Editing a minibinder against a Cocleimonas TfoX/Sxy regulator

The target is a TfoX/Sxy family transcriptional regulator of competence genes from Cocleimonas, possibly a single domain of it.

Target sequence: MSVSAEYLAYIQDLLCDVPDVSVKAFFGGKSLRSRYRVSPEGEYQEQLEEIQFAMIIDDVLYFVVDDQSRPKYETLGMTPFEYEKKTGTVKVRKFYTAPESCFEDQDVMHEWAKEALQAASRSQ

Starting binder sequence: QPRWQRLLEEAEELAEELVKNGLADAVKELYYYMFDVINAIEEEGEDPDLNEVYARLEESIERLERLQ

Predicted starting complex, target first:
């Protein structure tokens, strides 16, 4: 499990409109976090605690989802993070791959990242 | 703070330190137990079967701390 410096910089660039993005080590990858929550109305609200809204593992970006947001990802054919144990494949349904359109348009990336932060905010 | 959150924070700090010290391979099983906790919370909320998941995570933390 690893994240290249080039991929991380690329993702951070695309996330430039998300306020106060920070990066921490996370399960052999990177956690992307913000000190802003997103309200049900879609407004950024600063808080004391950081919220994880995304992760990067093996140069793949995943967004946090919850039961409300997960169906949109599945409709687009996005899948949960998976890992292999001796007993089989485990799916981590909290994290889904970012839709491909996010990488074609920075405004699209921002909207999906904001929705991920909103989903994470609901779980607070 | 819920117990699962404290344990994940402790595990993250330990894993981060071990990776910095060149021991990234040693923490792979720890990552799996951390994801097991996340999945258990996601599927069932706070309880029931969490005791076994916590025990495995705590045991892994203790073992890895001994590598320090």
């Amino acid at each position: 499990m690893s994240v290249s410096a080039e991929y991380l910089a690329y993702i951070q660039d695309l996330l430039c409109d998300v306020p106060d993005v920070s990066v921490k080590a996370f399960f052999g990858g990177k956690s992307l976090r913000s000190r802003y929550r997103v309200s049900p109305e879609g407004e950024y609200q600063e808080q004391l605690e950081e919220i994880q809204f995304a992760m990067i593992i093996d140069d793949v970006l995943y967004f946090v989802v919850d039961d409300q947001s997960r169906p949109k990802y599945e409709t687009l054919g996005m899948t949960p993070f998976e890992y292999e144990k001796k007993t089989g494949t485990v799916k981590v349904r909290k994290f889904y791959t970012a839709p491909e359109s996010c990488f074609e348009d920075q405004d699209v990336m921002h909207e999906w990242a904001k929705e991920a932060l909103q989903a994470a905010s609901r779980s607070q | 703070q819920p117990r699962w959150q404290r344990l994940l924070e402790e595990a993250e700090e330990l894993a981060e330190e071990l990776v910095k010290n060149g021991l990234a391979d040693a923490v792979k099983e720890l990552y799996y137990y951390m994801f097991d906790v996340i999945n258990a919370i996601e599927e069932e909320g706070e309880d029931p079967d969490l005791n076994e998941v916590y025990a495995r995570l705590e045991e892994s933390i203790e073992r890895l701390e001994r590598l320090q």

All structures and binding effects described here are predicted by computation, and none has been measured in a lab.

The first candidate combines E9D and F35W, which together raise predicted binding sharply. On the binder's second helix, Phe35 already touches target Phe27, Ile57, Phe81, Tyr83 and Val92. Tryptophan keeps these and also reaches target Phe26, Met55 and Phe95, while binder Leu8 and Asp36 settle against target Phe27 and Lys85, respectively. The larger ring plausibly fills this hydrophobic patch better. Position 9 on the first helix has no lasting target contact either way, but neither edit is tested alone. Both enter the parent sequence, meaning the best design so far.

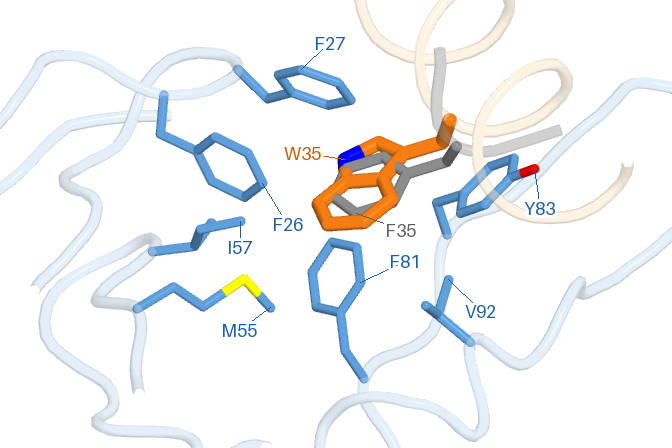
F35W among target Phe26, Phe27, Met55, Ile57, Phe81, Tyr83 and Val92, with the old side chain gray, the new one orange and target residues blue. Throughout, dashed lines are the polar contacts of just the one model drawn; the text counts only contacts that most of the models share.

The Y31K variant is one to drop, with far worse predicted binding. Binder Tyr31, on the second helix, lies against target Phe27 and Gly28, and with lysine there the binder cannot be placed reliably. A flexible, charged chain is probably a poor substitute for a flat ring against this loop.

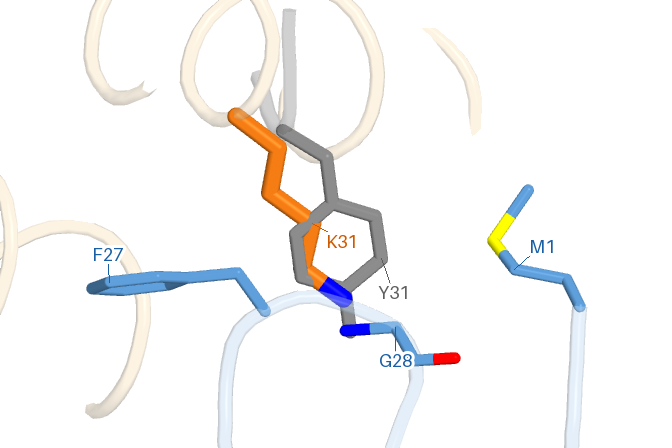
Y31K beside target Met1, Phe27 and Gly28.

I38Y, applied to the parent sequence, yields a tighter predicted binder and is kept. Ile38 on the binder's second helix reaches only target Phe27. Tyrosine also meets target Phe26, Lys94 and Phe95 and hydrogen bonds to that lysine. An aromatic ring seems well suited to spanning these phenylalanines and the lysine's hydrocarbon stem.

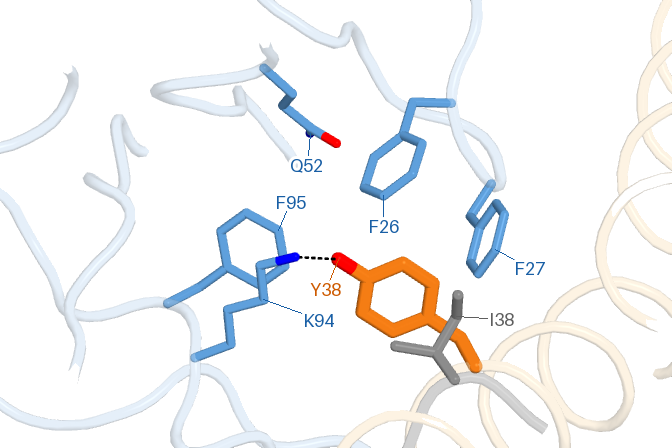
I38Y with target Phe26, Phe27, Gln52, Lys94 and Phe95.

For L8P, the prediction is a large setback, and the parent sequence stays. Binder Leu8 rests on target Phe27, and proline gives up that contact. Nearby, binder Glu12 loses target Ala25 and Phe26 along with its hydrogen bond to the Phe27 backbone. Proline lacks the amide hydrogen a helix needs, so it likely distorts the first helix. New contacts from binder Asn39 to target Tyr83 and binder Tyr54 to target Phe27 do not compensate.

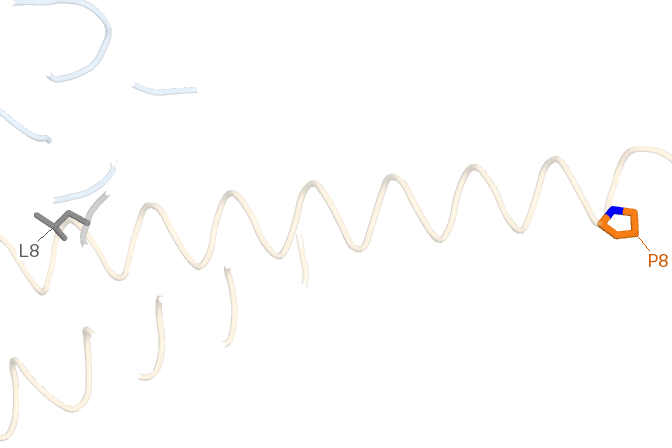
L8P, with the old binder laid onto the new pose and no target residue near enough to draw.

Next is the binder carrying W35K and Y38R, which falls far below the parent sequence in predicted binding and is discarded. No trustworthy bound structure emerges, so the new contacts are unknown. Both old rings lie against target Phe26, Phe27 and Phe95, and putting positive charges there presumably sacrifices hydrophobic burial. The damage cannot be divided between the edits.

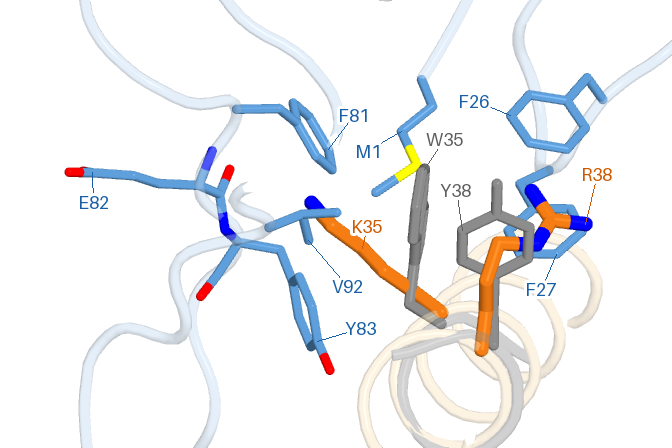
W35K and Y38R laid onto the earlier design's pose, near target residues including Phe26, Phe27, Phe81, Tyr83 and Val92.

Here E16Q and D36R lower predicted binding, so neither is kept. Position 16 on the first helix touches target Ala25 before and after. Binder Asp36, on the second helix, hydrogen bonds to target Tyr83 and forms a salt bridge with target Lys85. Arginine merely leans on the tyrosine and brings a positive charge close to the lysine. Repulsion is a reasonable explanation, though other contacts shift too and E16Q may contribute.

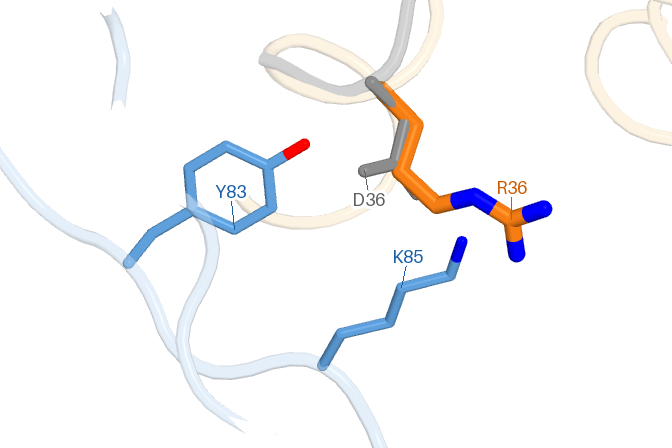
D36R next to target Tyr83 and Lys85.

The Y38A variant is predicted to bind far worse and is dropped. Alanine retains target Phe27 but cannot reach Phe26, Lys94 or Phe95, and binder Glu42 also loses touch with target Lys94. This suggests that position 38 needs enough bulk to bridge the patch.

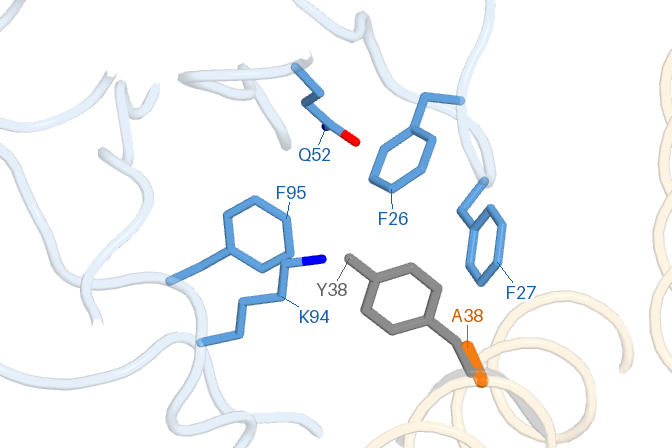
Y38A with target Phe26, Phe27, Gln52, Lys94 and Phe95.

Q1R and P48A, applied together, yield a tighter predicted binder, and both join the parent sequence. They sit in binder loops, and neither position engages the target consistently before or after. The contacts do not explain this gain.

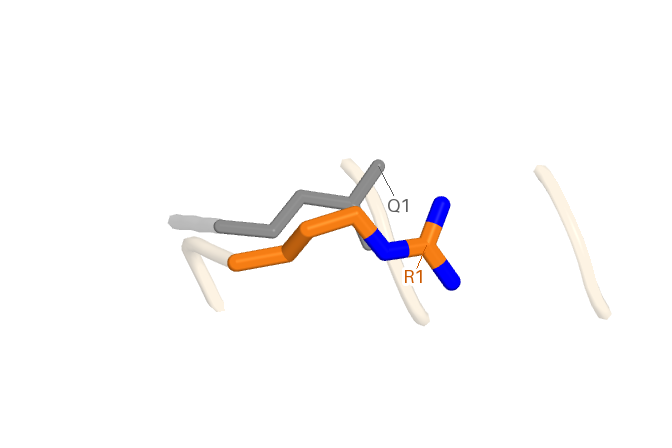
Q1R, with no target residue close enough to draw.

The verdict on Y32V is a predicted improvement, and it carries forward. Tyr32 on the binder's second helix touches target Met1 and Tyr83, whereas valine touches only Tyr83. The Met1 contact appears dispensable, but the contacts alone do not show why the smaller side chain does better.

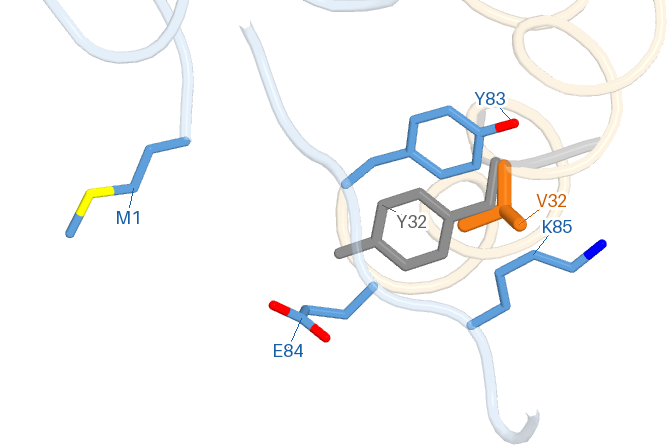
Y32V near target Met1, Tyr83, Glu84 and Lys85.

The candidate carrying M34L underperforms the parent sequence by a wide margin in predicted binding and is set aside. Either side chain reaches target Phe27 from the second helix, and the only contact lost is between binder Glu12 and target Ala25. That hardly accounts for so large an effect. Perhaps branched leucine fits less comfortably against the ring than flexible methionine does.

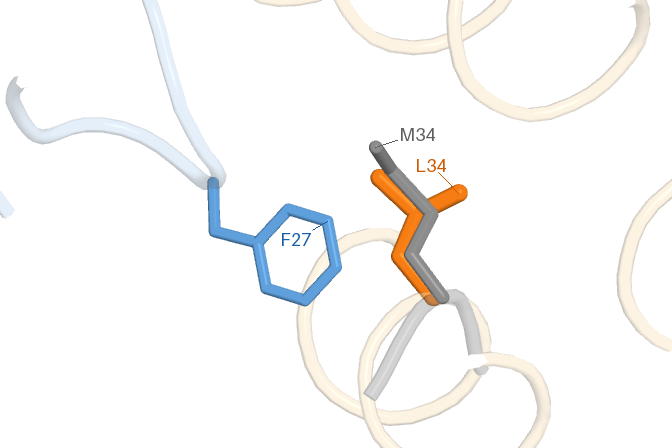
M34L beside target Phe27.

Here E12N keeps predicted binding about steady, leaving the parent sequence unchanged. Asparagine gives up binder Glu12's contacts with target Ala25 and Phe26, but still touches Phe27 and hydrogen bonds to its backbone. The negative charge therefore seems unnecessary.

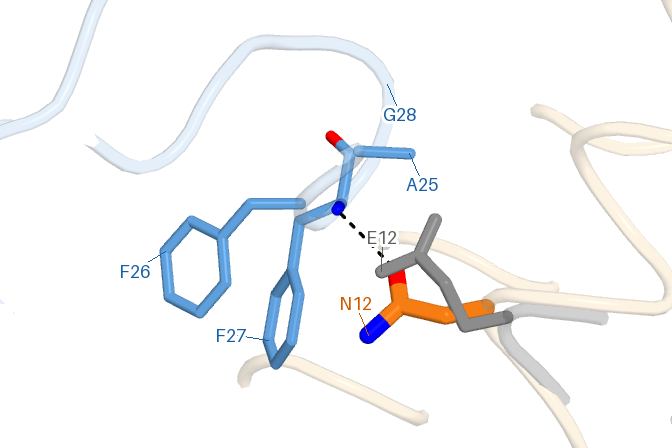
E12N with target Ala25, Phe26, Phe27 and Gly28.

The Y33K variant shows no real gain or loss in predicted binding and is not adopted. Although position 33 lies on the second helix, neither residue holds a contact with the target, which probably explains why lysine is tolerated here and so costly at position 31.

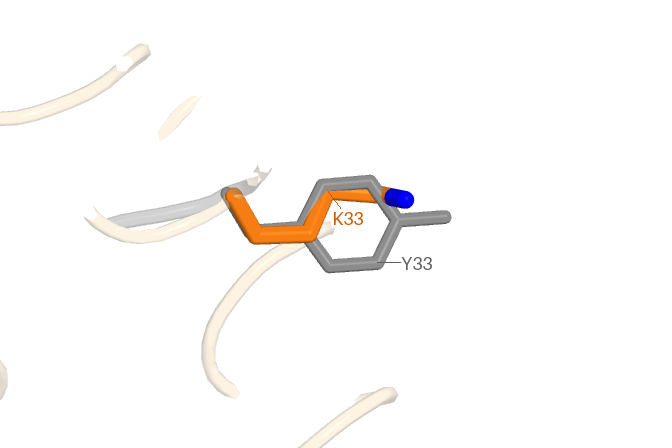
Y33K, with no target residue within drawing range.

E12N with R63E yields a binder predicted to be roughly equivalent to the parent sequence, which stays. Binder Asn12 again holds the backbone of target Phe27, and position 63 on the third helix makes no stable target contact with either charge. Binder Tyr38 loses its hydrogen bond to target Lys94, at no evident overall cost.

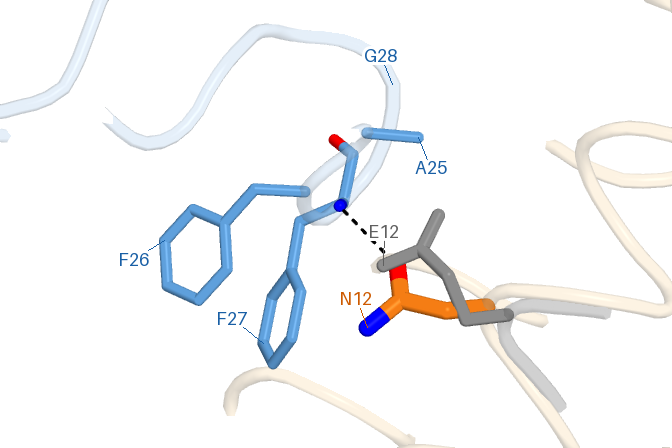
E12N in the candidate that also carries R63E, beside target Ala25, Phe26, Phe27 and Gly28.

E12H plus D36E amounts to a predicted setback, and both are left behind. Binder His12 lies along target Ala25, Phe26 and Phe27 and hydrogen bonds to the backbone of each. Binder Glu36 keeps the salt bridge to target Lys85 and touches Tyr83, but loses aspartate's hydrogen bonding to it. The longer acid may have the wrong reach, although histidine could also be responsible. Extra hydrogen bonds at one position do not guarantee a better design.

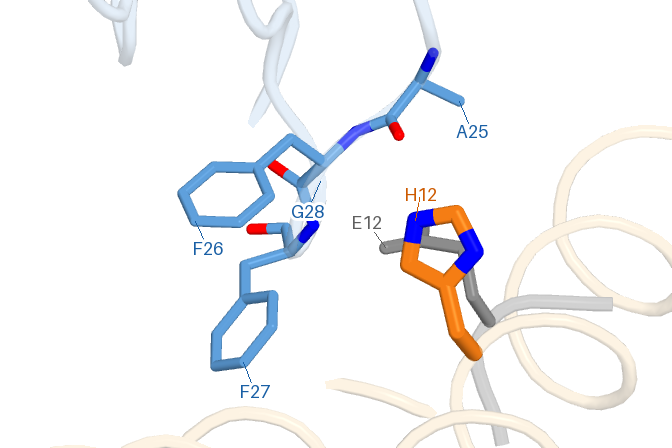
E12H alongside target Ala25, Phe26, Phe27 and Gly28.

With M34F and W35F, the binder trails the parent sequence badly in predicted binding, and the pair is rejected. Binder Phe34 touches target Phe26 and Phe27, while Phe35 keeps most of tryptophan's partners but loses target Phe27. That target ring now meets binder Ala11, Ala15 and Leu30 and leaves binder Leu8, and binder Tyr31 loses target Gly28. The loop appears to sit differently against the helices, and either edit could be the cause.

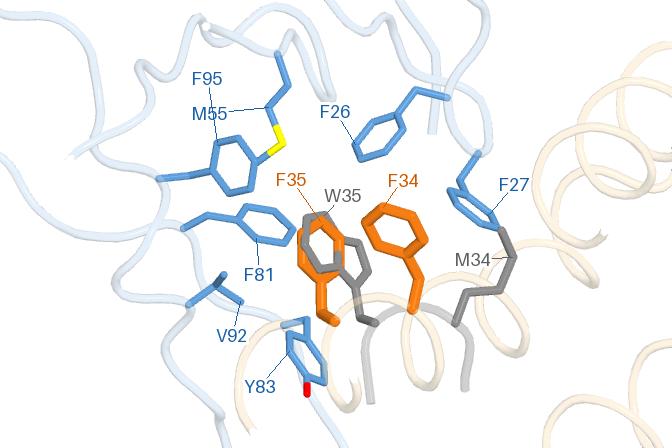
M34F and W35F among target Phe26, Phe27, Met55, Phe81, Tyr83, Val92 and Phe95.

Here E12N and R66A leave predicted binding essentially level, so the parent sequence stands. Binder Asn12 once more preserves the hydrogen bond to the target Phe27 backbone, and binder position 66 has no persistent target contact as arginine or alanine.

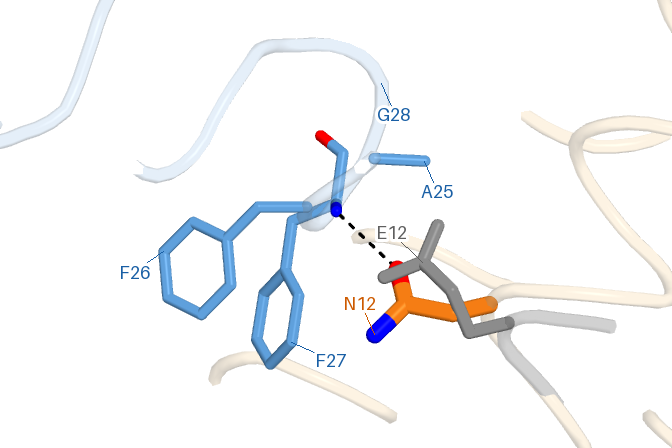
E12N in the candidate that also carries R66A, near target Ala25, Phe26, Phe27 and Gly28.

The E42V variant is predicted to bind about as well as the parent sequence and is not retained. Glu42 on the binder's second helix rests against target Lys94 and forms a salt bridge with it. Valine keeps the contact without the charge, suggesting that this ion pair adds little.

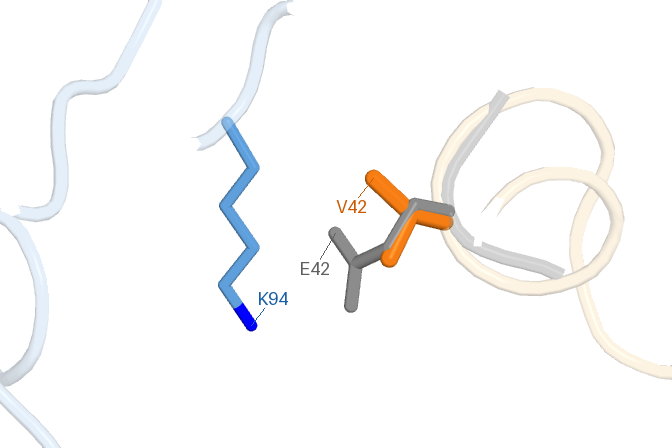
E42V next to target Lys94.

Y38F, applied to the parent sequence, yields about the same predicted binding, so tyrosine stays. Phenylalanine still touches target Phe26, Phe27, Lys94 and Phe95 but cannot hydrogen bond to the lysine. Taken with the poorer results for isoleucine and alanine, this points to the ring as the useful feature.

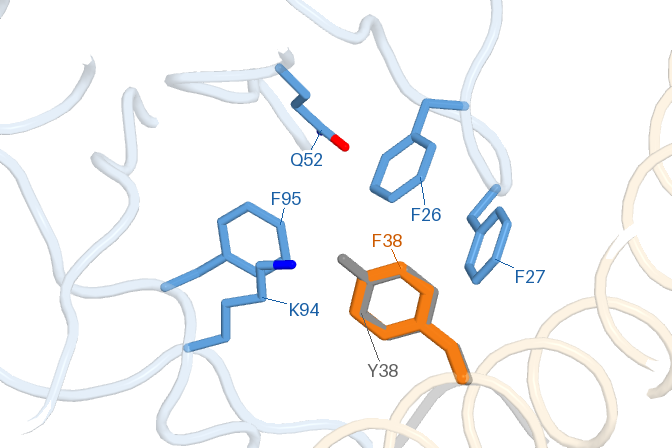
Y38F with target Phe26, Phe27, Gln52, Lys94 and Phe95.

The best design overall carries Q1R, E9D, Y32V, F35W, I38Y and P48A. It is predicted to bind far better than the starting binder, with a confidently modelled interface.

Final binder sequence: RPRWQRLLDEAEELAEELVKNGLADAVKELYVYMWDVYNAIEEEGEDADLNEVYARLEESIERLERLQ

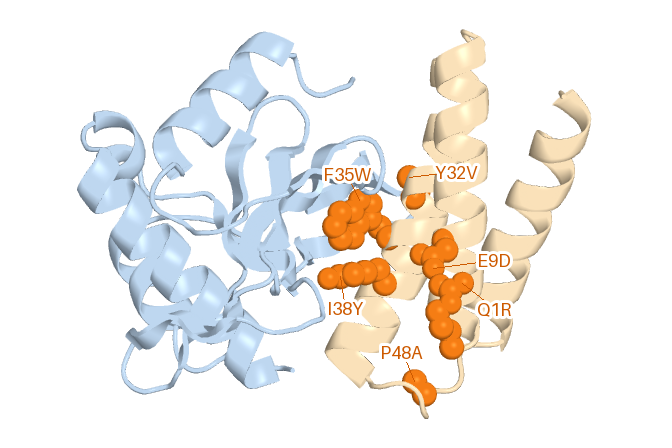
The whole final complex, with the target pale blue, the binder pale orange and side chains that differ from the start as orange spheres.

The predictions favor a binder whose second helix covers the target's hydrophobic face and surrounds target Phe27. On the binder, that means tryptophan at 35, tyrosine or phenylalanine at 38, tyrosine at 31 and methionine at 34, with valine preferred over tyrosine at 32. An intact first helix adds Leu8 and a residue at 12 that hydrogen bonds to the target Phe27 backbone, where glutamate and asparagine do about equally well. Aspartate looks best at 36, facing target Tyr83 and Lys85, though its replacements, like those at 35, come only in paired edits.

The predictions disfavor positive charges in place of the interface rings, proline at 8, a small side chain at 38 and even the mild-looking swap to leucine at 34. They are largely indifferent to the hydrogen bond or salt bridge with target Lys94, and to the edits tried at binder positions 33, 63 and 66.